Client: The site's most distinctive residue is a tryptophan on one of the target's helices. The target is a DUF1810 domain-containing protein from Bacteroidales, and the binder is an 82-residue minibinder.

Target: MNNIGTNNMILTKYKEYVTKYNLKRFVNAHRNVYASALKEIQAGKKQSHWMWYIFPQLHGLGHSSNSNYYGIIDRDKAIMFLHHPVLGKKLWEITMAMLAIDEKSADEILGGINALKFRSSMTLFNAVFPDNIFAEALHKFYDGKKMSAHWRC

Starting binder: SEEAHKKMEKLLEEILEDIEKGKKLKDPKELKKALAKVEEKIDKVWEIRSQEAEVKGSISDAIWEVLNEVYRFKKFVEKKSQ

Predicted starting complex, target first:
């Protein structure tokens, strides 16, 4: 392989990395649904459909097309989500809104299925950034218990 | 940019200093004012962050560490304000 071939391989790997860890689908979804999601949580009850985009979980935990399309494939993508200027800020903001709700369980706020998704999401981000507000959410709503499925991934 | 990094670092340092000073206050009204100042500065950090396409990973990590301290300070203020 020559210098031209090596440069093409480096550019190709960069494009694959950008495509693999591309967060545009989340940014686009947030543009449409984030304001409603925050308002509903601040009022103490989820009313519309936004769980997949706002509280993403590890890829491979669900069987739906949404769980596959919006699944976070690995640790590096979870880090990129947290470091993203829009997605990181909004995740922090809405997690703080969840933590501000008193005297309601996650089930009462989100519904039973979505409470499991929230636990999974907090487990994912706690694994990436421990001893942070994600751990606080796990303590408040789940007595510190993590989703066991993340241990196998 | 280096200017944005320096501004964010300065704000993050100020937030931590404001939290430490705030923890020494005894009056609930003064505690709430200290928290509001901290929250205003964190909003400024996010505003600067949103204007930068890329930042060093160390600054992104620092932002999240300070956010955790802001949350803990908020809980402290709530507890003292009861």
């Amino acid at each position: 392989m020559n210098n031209i071939g090596t440069n093409n391989m480096i550019l190709t790997k960069y494009k694959e990395y950008v495509t693999k860890y591309n967060l545009k689908r989340f940014v686009n979804a947030h543009r449409n649904v984030y304001a409603s999601a925050l308002k509903e949580i601040q009022a103490g009850k989820k009313q519309s459909h936004w769980m997949w985009y706002i509280f993403p979980q590890l890829h491979g935990l669900g069987h739906s097309s949404n769980s596959n399309y919006y699944g976070i494939i690995d640790r590096d993508k979870a880090i990129m989500f947290l470091h993203h200027p829009v997605l990181g800020k909004k995740l922090w903001e809405i997690t703080m809104a969840m933590l501000a709700i008193d005297e309601k369980s996650a089930d009462e706020i989100l519904g039973g299925i979505n409470a499991l998704k929230f636990r999974s999401s907090m487990t994912l981000f706690n694994a990436v950034f421990p001893d942070n507000i994600f751990a606080e959410a796990l303590h408040k709503f789940y007595d510190g218990k993590k989703m066991s499925a993340h241990w196998r991934c | 940019s280096e200017e944005a990094h320096k501004k964010m670092e300065k704000l993050l340092e100020e937030i931590l200093e404001d939290i430490e000073k705030g923890k020494k206050l005894k009056d609930p009204k003064e505690l709430k004012k200290a928290l509001a100042k901290v929250e205003e500065k964190i909003d400024k950090v996010w505003e600067i962050r949103s204007q930068e396409a890329e930042v060093k990973g160390s600054i992104s990590d620092a932002i999240w560490e300070v956010l955790n301290e802001v949350y803990r300070f908020k809980k402290f203020v709530e507890k003292k304000s009861q």

How do they meet?

Consultant: That tryptophan is the target's W92, and the binder's W64 and L67 lie against it. The binder's second helix meets the target around P85 and K89, while its third runs from the target's H83 past F129 to M96 and E136. Every structure and outcome here is computed, and none is measured. Each round is compared with the template, the best design so far.

Client: The first round is S60K, on the binder's third helix, where the serine touches the target's H83. Is the variant expected to hold onto the target as well as before?

Consultant: Yes, and it is predicted to hold even better, so S60K enters the template. The lysine still meets H83, perhaps covering more of the ring with its longer chain. Nearby, the binder's D61 takes over from E65 against the target's F129, and the binder's N68 loses its hydrogen bond to the target's I133 backbone.

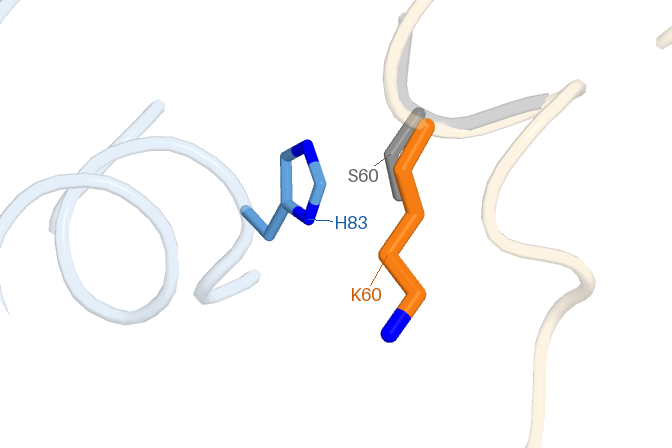
S60K beside the target's H83, with the old side chain gray, the new one orange and target residues blue. Only one of the repeated predictions is pictured each time, with dashes for its possible hydrogen bonds; the description keeps to bonds found in a majority of the models.

Client: The binder's W46, on the second helix, rests against the target's P85, G88 and K89. Is W46K predicted to bring stronger binding?

Consultant: No, predicted binding weakens greatly, and the binder cannot be placed with confidence. A broad ring suits the shallow surface of a proline and a glycine. Lysine probably covers it poorly, and brings a positive charge near K89.

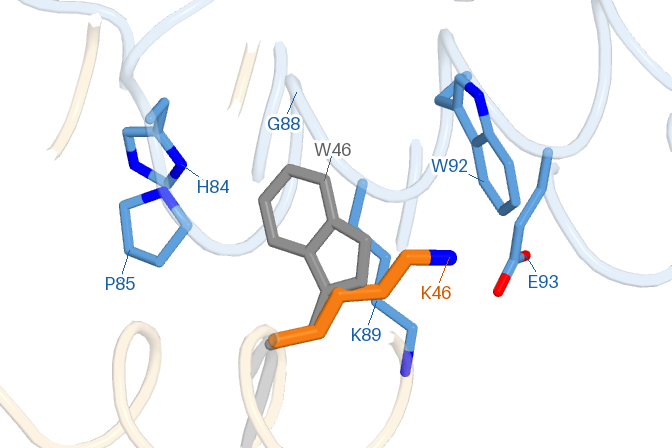
W46K, overlaid on the template's pose, with the target's H84, P85, G88, K89, W92 and E93.

Client: What does L67F do to target engagement? That third-helix leucine leans on the target's W92.

Consultant: Probably weaker engagement, by the prediction. Phenylalanine still touches W92 but finds no new partner. Its rigid ring may fit the space less well than leucine does.

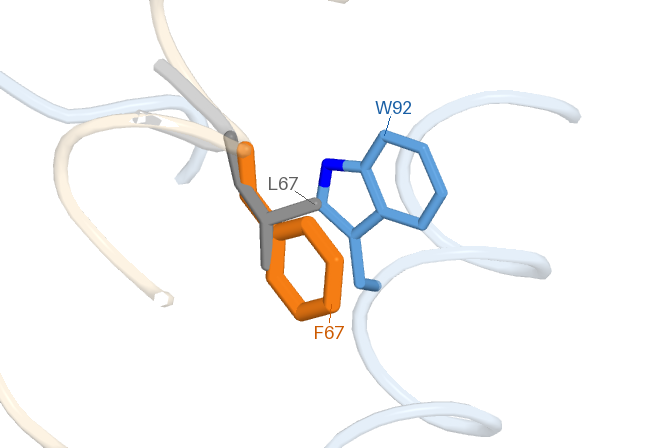
L67F next to the target's W92.

Client: The binder's G57, on the third helix, has no consistent target contact. Does G57K improve predicted binding, or is it a liability?

Consultant: It improves predicted binding and is carried forward. The lysine only grazes the target's H83, which explains little. Replacing a flexible glycine may steady the helix.

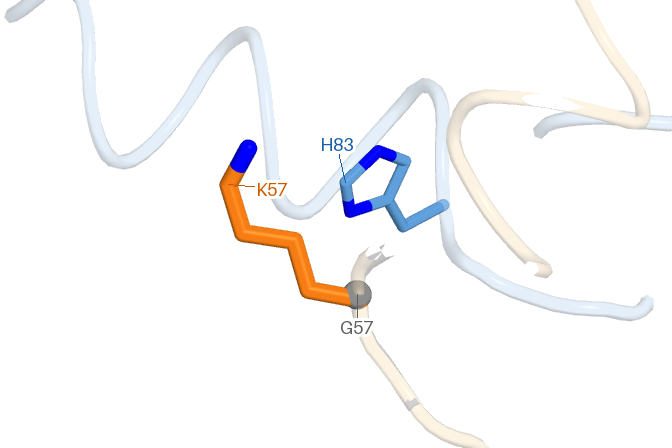
G57K near the target's H83.

Client: Which way does modelled binding move with L67Y, again replacing the leucine beside the target's W92?

Consultant: Sharply downward in the prediction, with no reliable placement of the binder. Tyrosine has the bulk of phenylalanine plus a hydroxyl, which may be hard to accommodate in a tight nonpolar space.

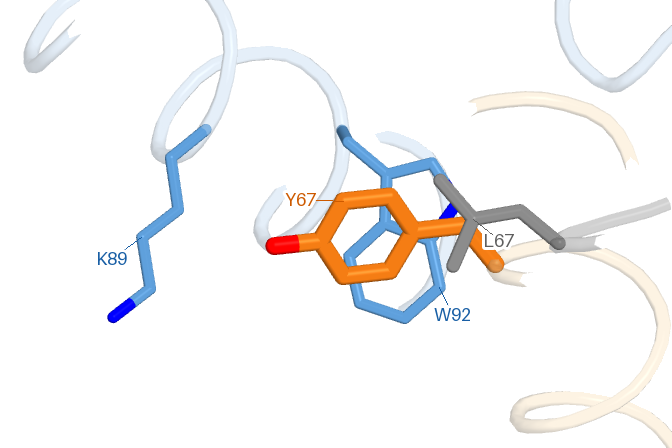
L67Y with the target's K89 and W92.

Client: The binder's D61 hydrogen-bonds to the target's H83 and touches F129. If D61N were the only difference, would computed binding remain the same?

Consultant: Yes, it is expected to stay about the same, and the template keeps D61. Asparagine retains the hydrogen bond but loses the F129 contact, so the negative charge seems unnecessary.

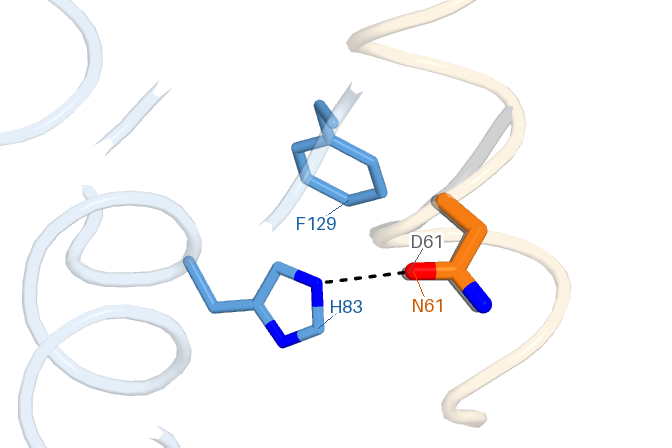
D61N with the target's H83 and F129.

Client: Next is E39F/N68L. The binder's E39, on the second helix, has no regular partner on the target. Its N68, on the third, hydrogen-bonds to the target's D131 backbone and touches N132. Is this variant expected to hold on as well?

Consultant: Yes, and better still in the prediction, so both mutations join the template. F39 lies against the target's W92 and M96, while L68 keeps the N132 contact without the hydrogen bond. The binder's I42 now reaches W92 too, and L67 gains a backbone hydrogen bond to it. Burying more of that tryptophan is a plausible cause, though neither mutation is tested alone.

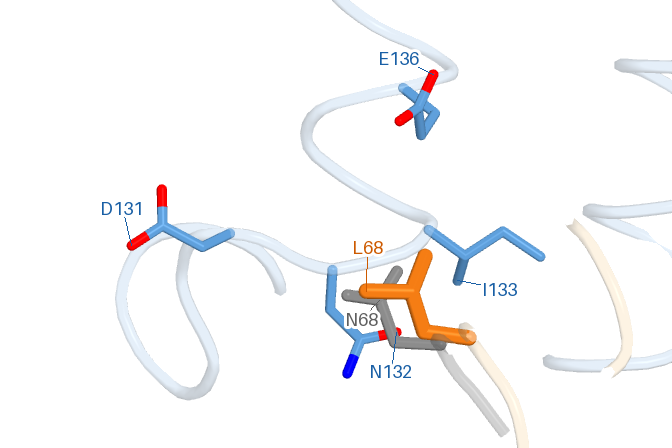
N68L with the target's D131, N132, I133 and E136.

Client: The binder's D43, on the second helix, just brushes the target's K89. Is D43M predicted to give stronger binding?

Consultant: No, modelled binding becomes much weaker. Methionine contacts K89 and W92, but the binder's I42 loses touch with W92. Removing a negative charge beside a lysine probably costs more than the added contact returns.

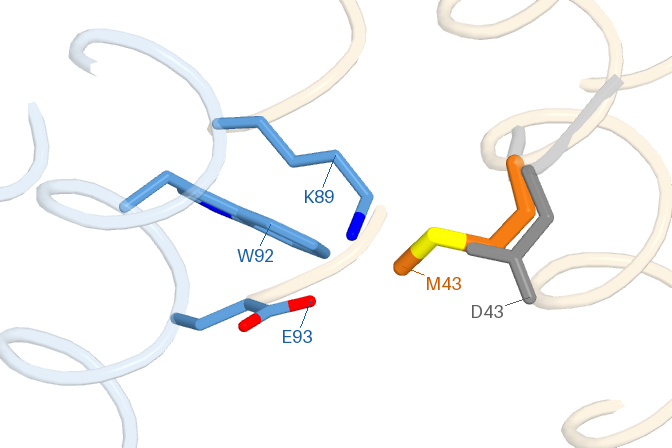
D43M with the target's K89, W92 and E93.

Client: The binder's V70, on the third helix, also touches the target's W92. What consequence is predicted for V70F?

Consultant: Probably weaker engagement. The new ring reaches both W92 and M96, but the binder's F39 loses M96 and L67 loses its backbone hydrogen bond. The larger residue appears to crowd its neighbours.

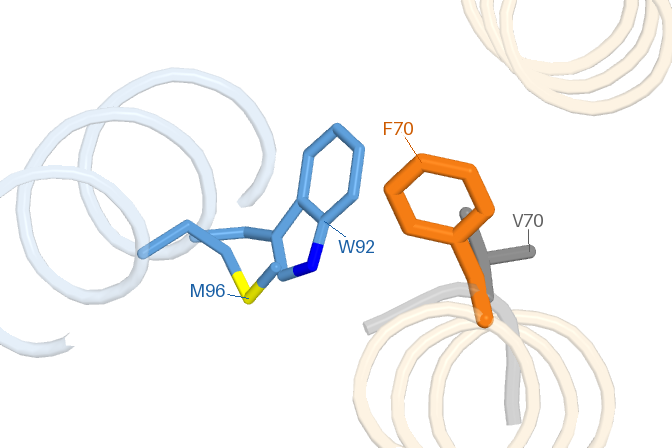
V70F with the target's W92 and M96.

Client: In the current template, L67 both touches the target's W92 and hydrogen-bonds to it through the backbone. Is L67F an improvement here, or a liability?

Consultant: It is predicted to be a serious liability. Both interactions survive, so the contacts don't explain the drop. With F39 and I42 also around W92, there may be even less room for a ring.

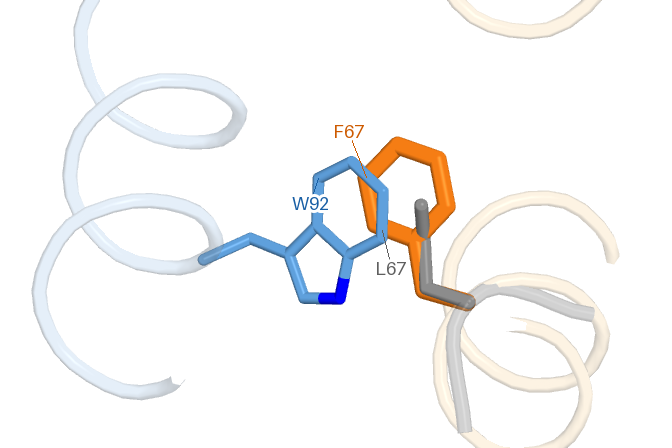
L67F in the current template, beside the target's W92.

Client: The binder's K74, further along the third helix, makes no lasting target contact. Which direction does predicted binding take with K74L?

Consultant: Steeply downward, as computed. Leucine makes no lasting contact either, so the interface offers no clear explanation. The lysine may matter through its charge or within the binder itself.

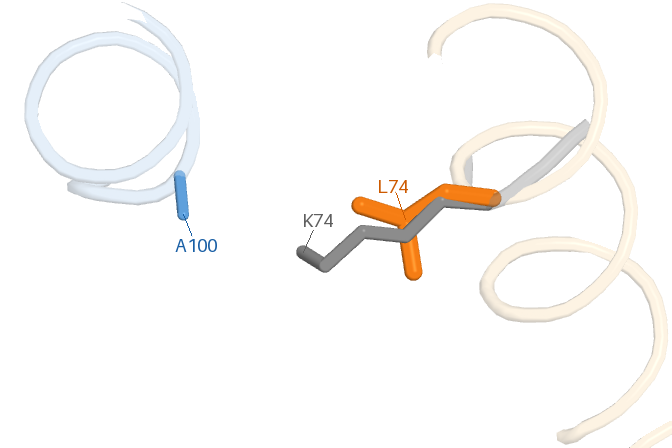
K74L near the target's A100.

Client: Now D61N/E65V, both on the third helix. Both original residues touch the target's F129, and D61 hydrogen-bonds to H83. Would modelled binding remain the same?

Consultant: No, it is expected to decrease, although all those contacts persist. Since D61N alone is neutral in an earlier template, suspicion falls on valine, whose branched side chain suits helices poorly. E65V is not tested separately, however.

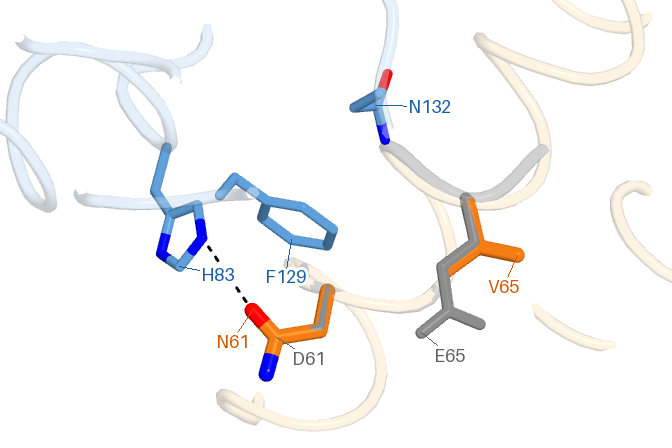
D61N/E65V with the target's H83, F129 and N132.

Client: The binder's L68 sits against the target's N132. Is the L68S variant expected to hold on as well as before?

Consultant: Yes, about as well in the prediction, and the template keeps L68. Serine still touches N132. The binder's R72 gains a hydrogen bond to the target's D131 backbone, while L67 loses its bond to W92. Position 68 seems not to need a hydrophobic residue, which hints that F39 matters more in E39F/N68L.

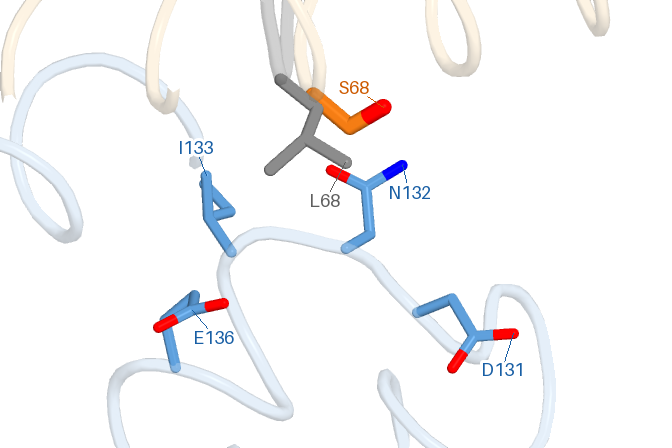
L68S with the target's D131, N132, I133 and E136.

Client: Is E47D/D61N predicted to bring stronger binding? The binder's E47, on the second helix, has no stable target contact, and D61 still meets the target's H83 and F129.

Consultant: Yes, it is predicted to bind more strongly, and both mutations are carried forward. D47 makes no stable contact either, and N61 keeps F129 but loses the hydrogen bond to H83. These contacts don't account for the gain. The earlier neutral result for D61N points toward E47D or the combination, without settling it.

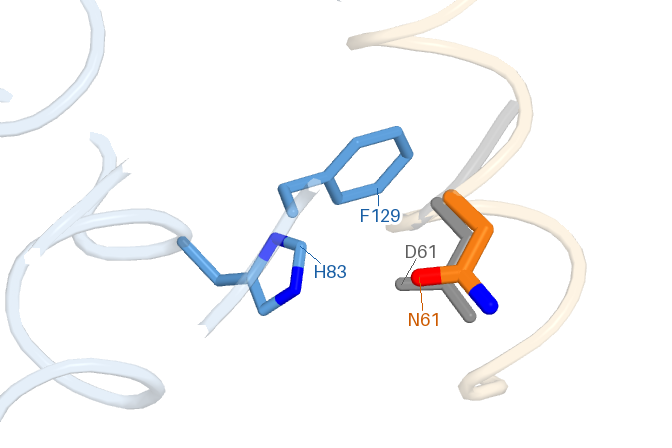
D61N with the target's H83 and F129.

Client: In this template, the binder's D43 forms a salt bridge with the target's K89. What do you predict for D43A?

Consultant: Probably far weaker engagement. Alanine loses the salt bridge and has no consistent contact in its place. A small neutral residue and the larger methionine both fare badly here, which suggests that the charge matters.

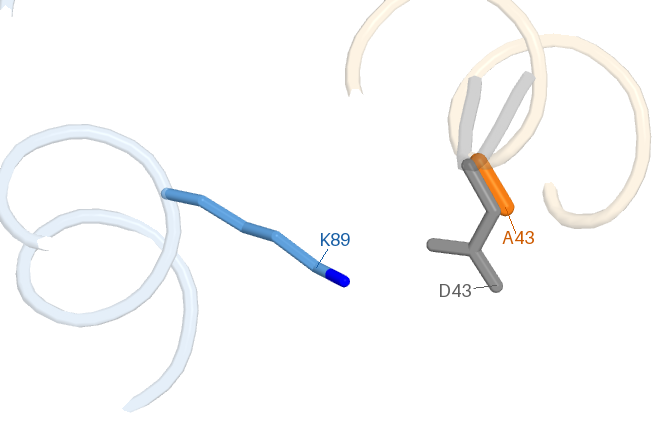
D43A beside the target's K89.

Client: Does L67R improve computed binding, or is it a liability? The leucine still lies against the target's W92, with its backbone hydrogen bond.

Consultant: It is a major liability in the prediction, leaving no dependable binding arrangement. Arginine can stack on tryptophan, but here it would probably force a long, charged side chain into a snug space near the target's K89. Like the aromatic replacements, it is larger than leucine.

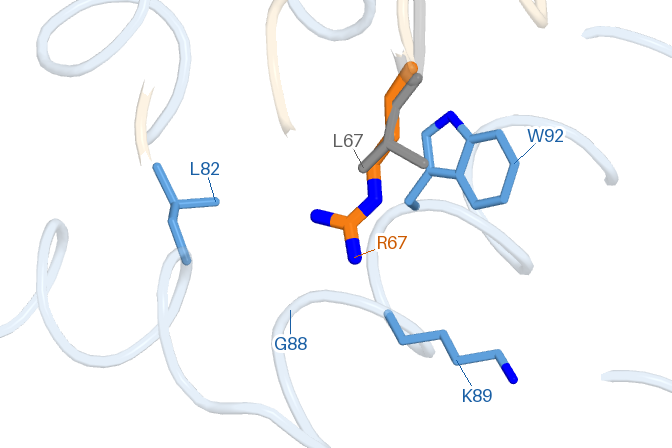
L67R with the target's L82, G88, K89 and W92.

Client: Consider D43E/W64F. D43 pairs with the target's K89. W64, on the third helix, contacts the target's L82, G88, W92, F129 and F134, hydrogen-bonds to the L82 backbone, and bonds through its own backbone to N132. Which way does predicted binding move?

Consultant: Far downward, as modelled, and the binder's position becomes uncertain. Phenylalanine would fill less of the pocket and lacks the ring NH that can bond to L82. Glutamate keeps the charge, but its extra length may misplace it. Either mutation could be responsible, or both.

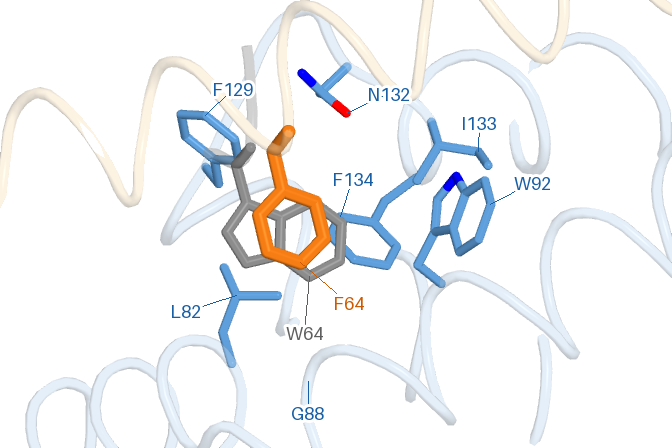
W64F with the target's L82, G88, W92, F129, N132, I133 and F134.

Client: The binder's Y71, on the third helix, lies across the target's M96, L99, I133 and E136. With Y71D as the only difference, would binding be expected to remain the same?

Consultant: No, predicted binding would fall a long way, and no trustworthy complex emerges. Aspartate is probably too short to cover that largely hydrophobic patch, and it brings a negative charge toward E136.

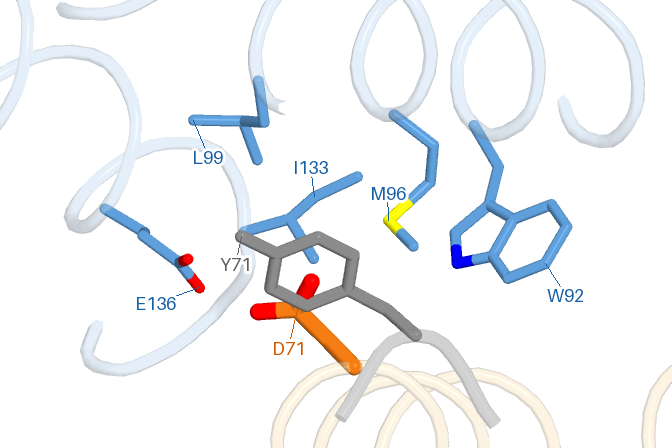
Y71D with the target's W92, M96, L99, I133 and E136.

Client: Which design is best overall?

Consultant: The one carrying E39F/E47D/G57K/S60K/D61N/N68L. It is predicted to bind far better than the start, with a confidently modelled interface.

Its sequence is: SEEAHKKMEKLLEEILEDIEKGKKLKDPKELKKALAKVFEKIDKVWDIRSQEAEVKKSIKNAIWEVLLEVYRFKKFVEKKSQ

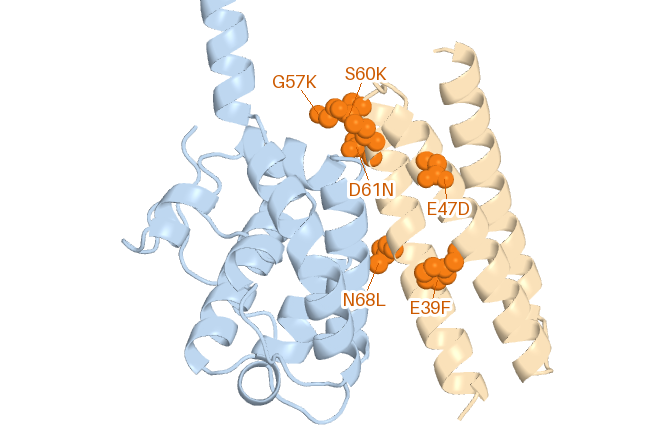
The whole final complex, with the target pale blue, the binder pale orange and side chains that differ from the start as orange spheres.

Client: So what does this target want from a binder?

Consultant: The predictions favor a close-fitting hydrophobic collar around the target's W92, made by the binder's F39, I42, W64, L67 and V70. Leucine suits position 67 and valine suits 70, and every larger replacement tried there does worse.

They also favor broad aromatic side chains: W46 over the target's P85, G88 and K89, and Y71 over its M96, L99 and I133. The binder's W64 fills the pocket by the target's L82 and F134, although its contribution is never isolated.

Around the edge, the favored design pairs the binder's D43 with the target's K89 and its R72 with the target's E136, while its R49 hydrogen-bonds to the target's H83 backbone. Lysines are favored at binder positions 57 and 60, near H83, and at 74 for reasons that remain unclear. Positions 61 and 68 tolerate some variation.

The changes to avoid, on these predictions, are extra bulk at 67 or 70, a charged residue in place of the rings at 46 or 71, and loss of the negative charge at 43.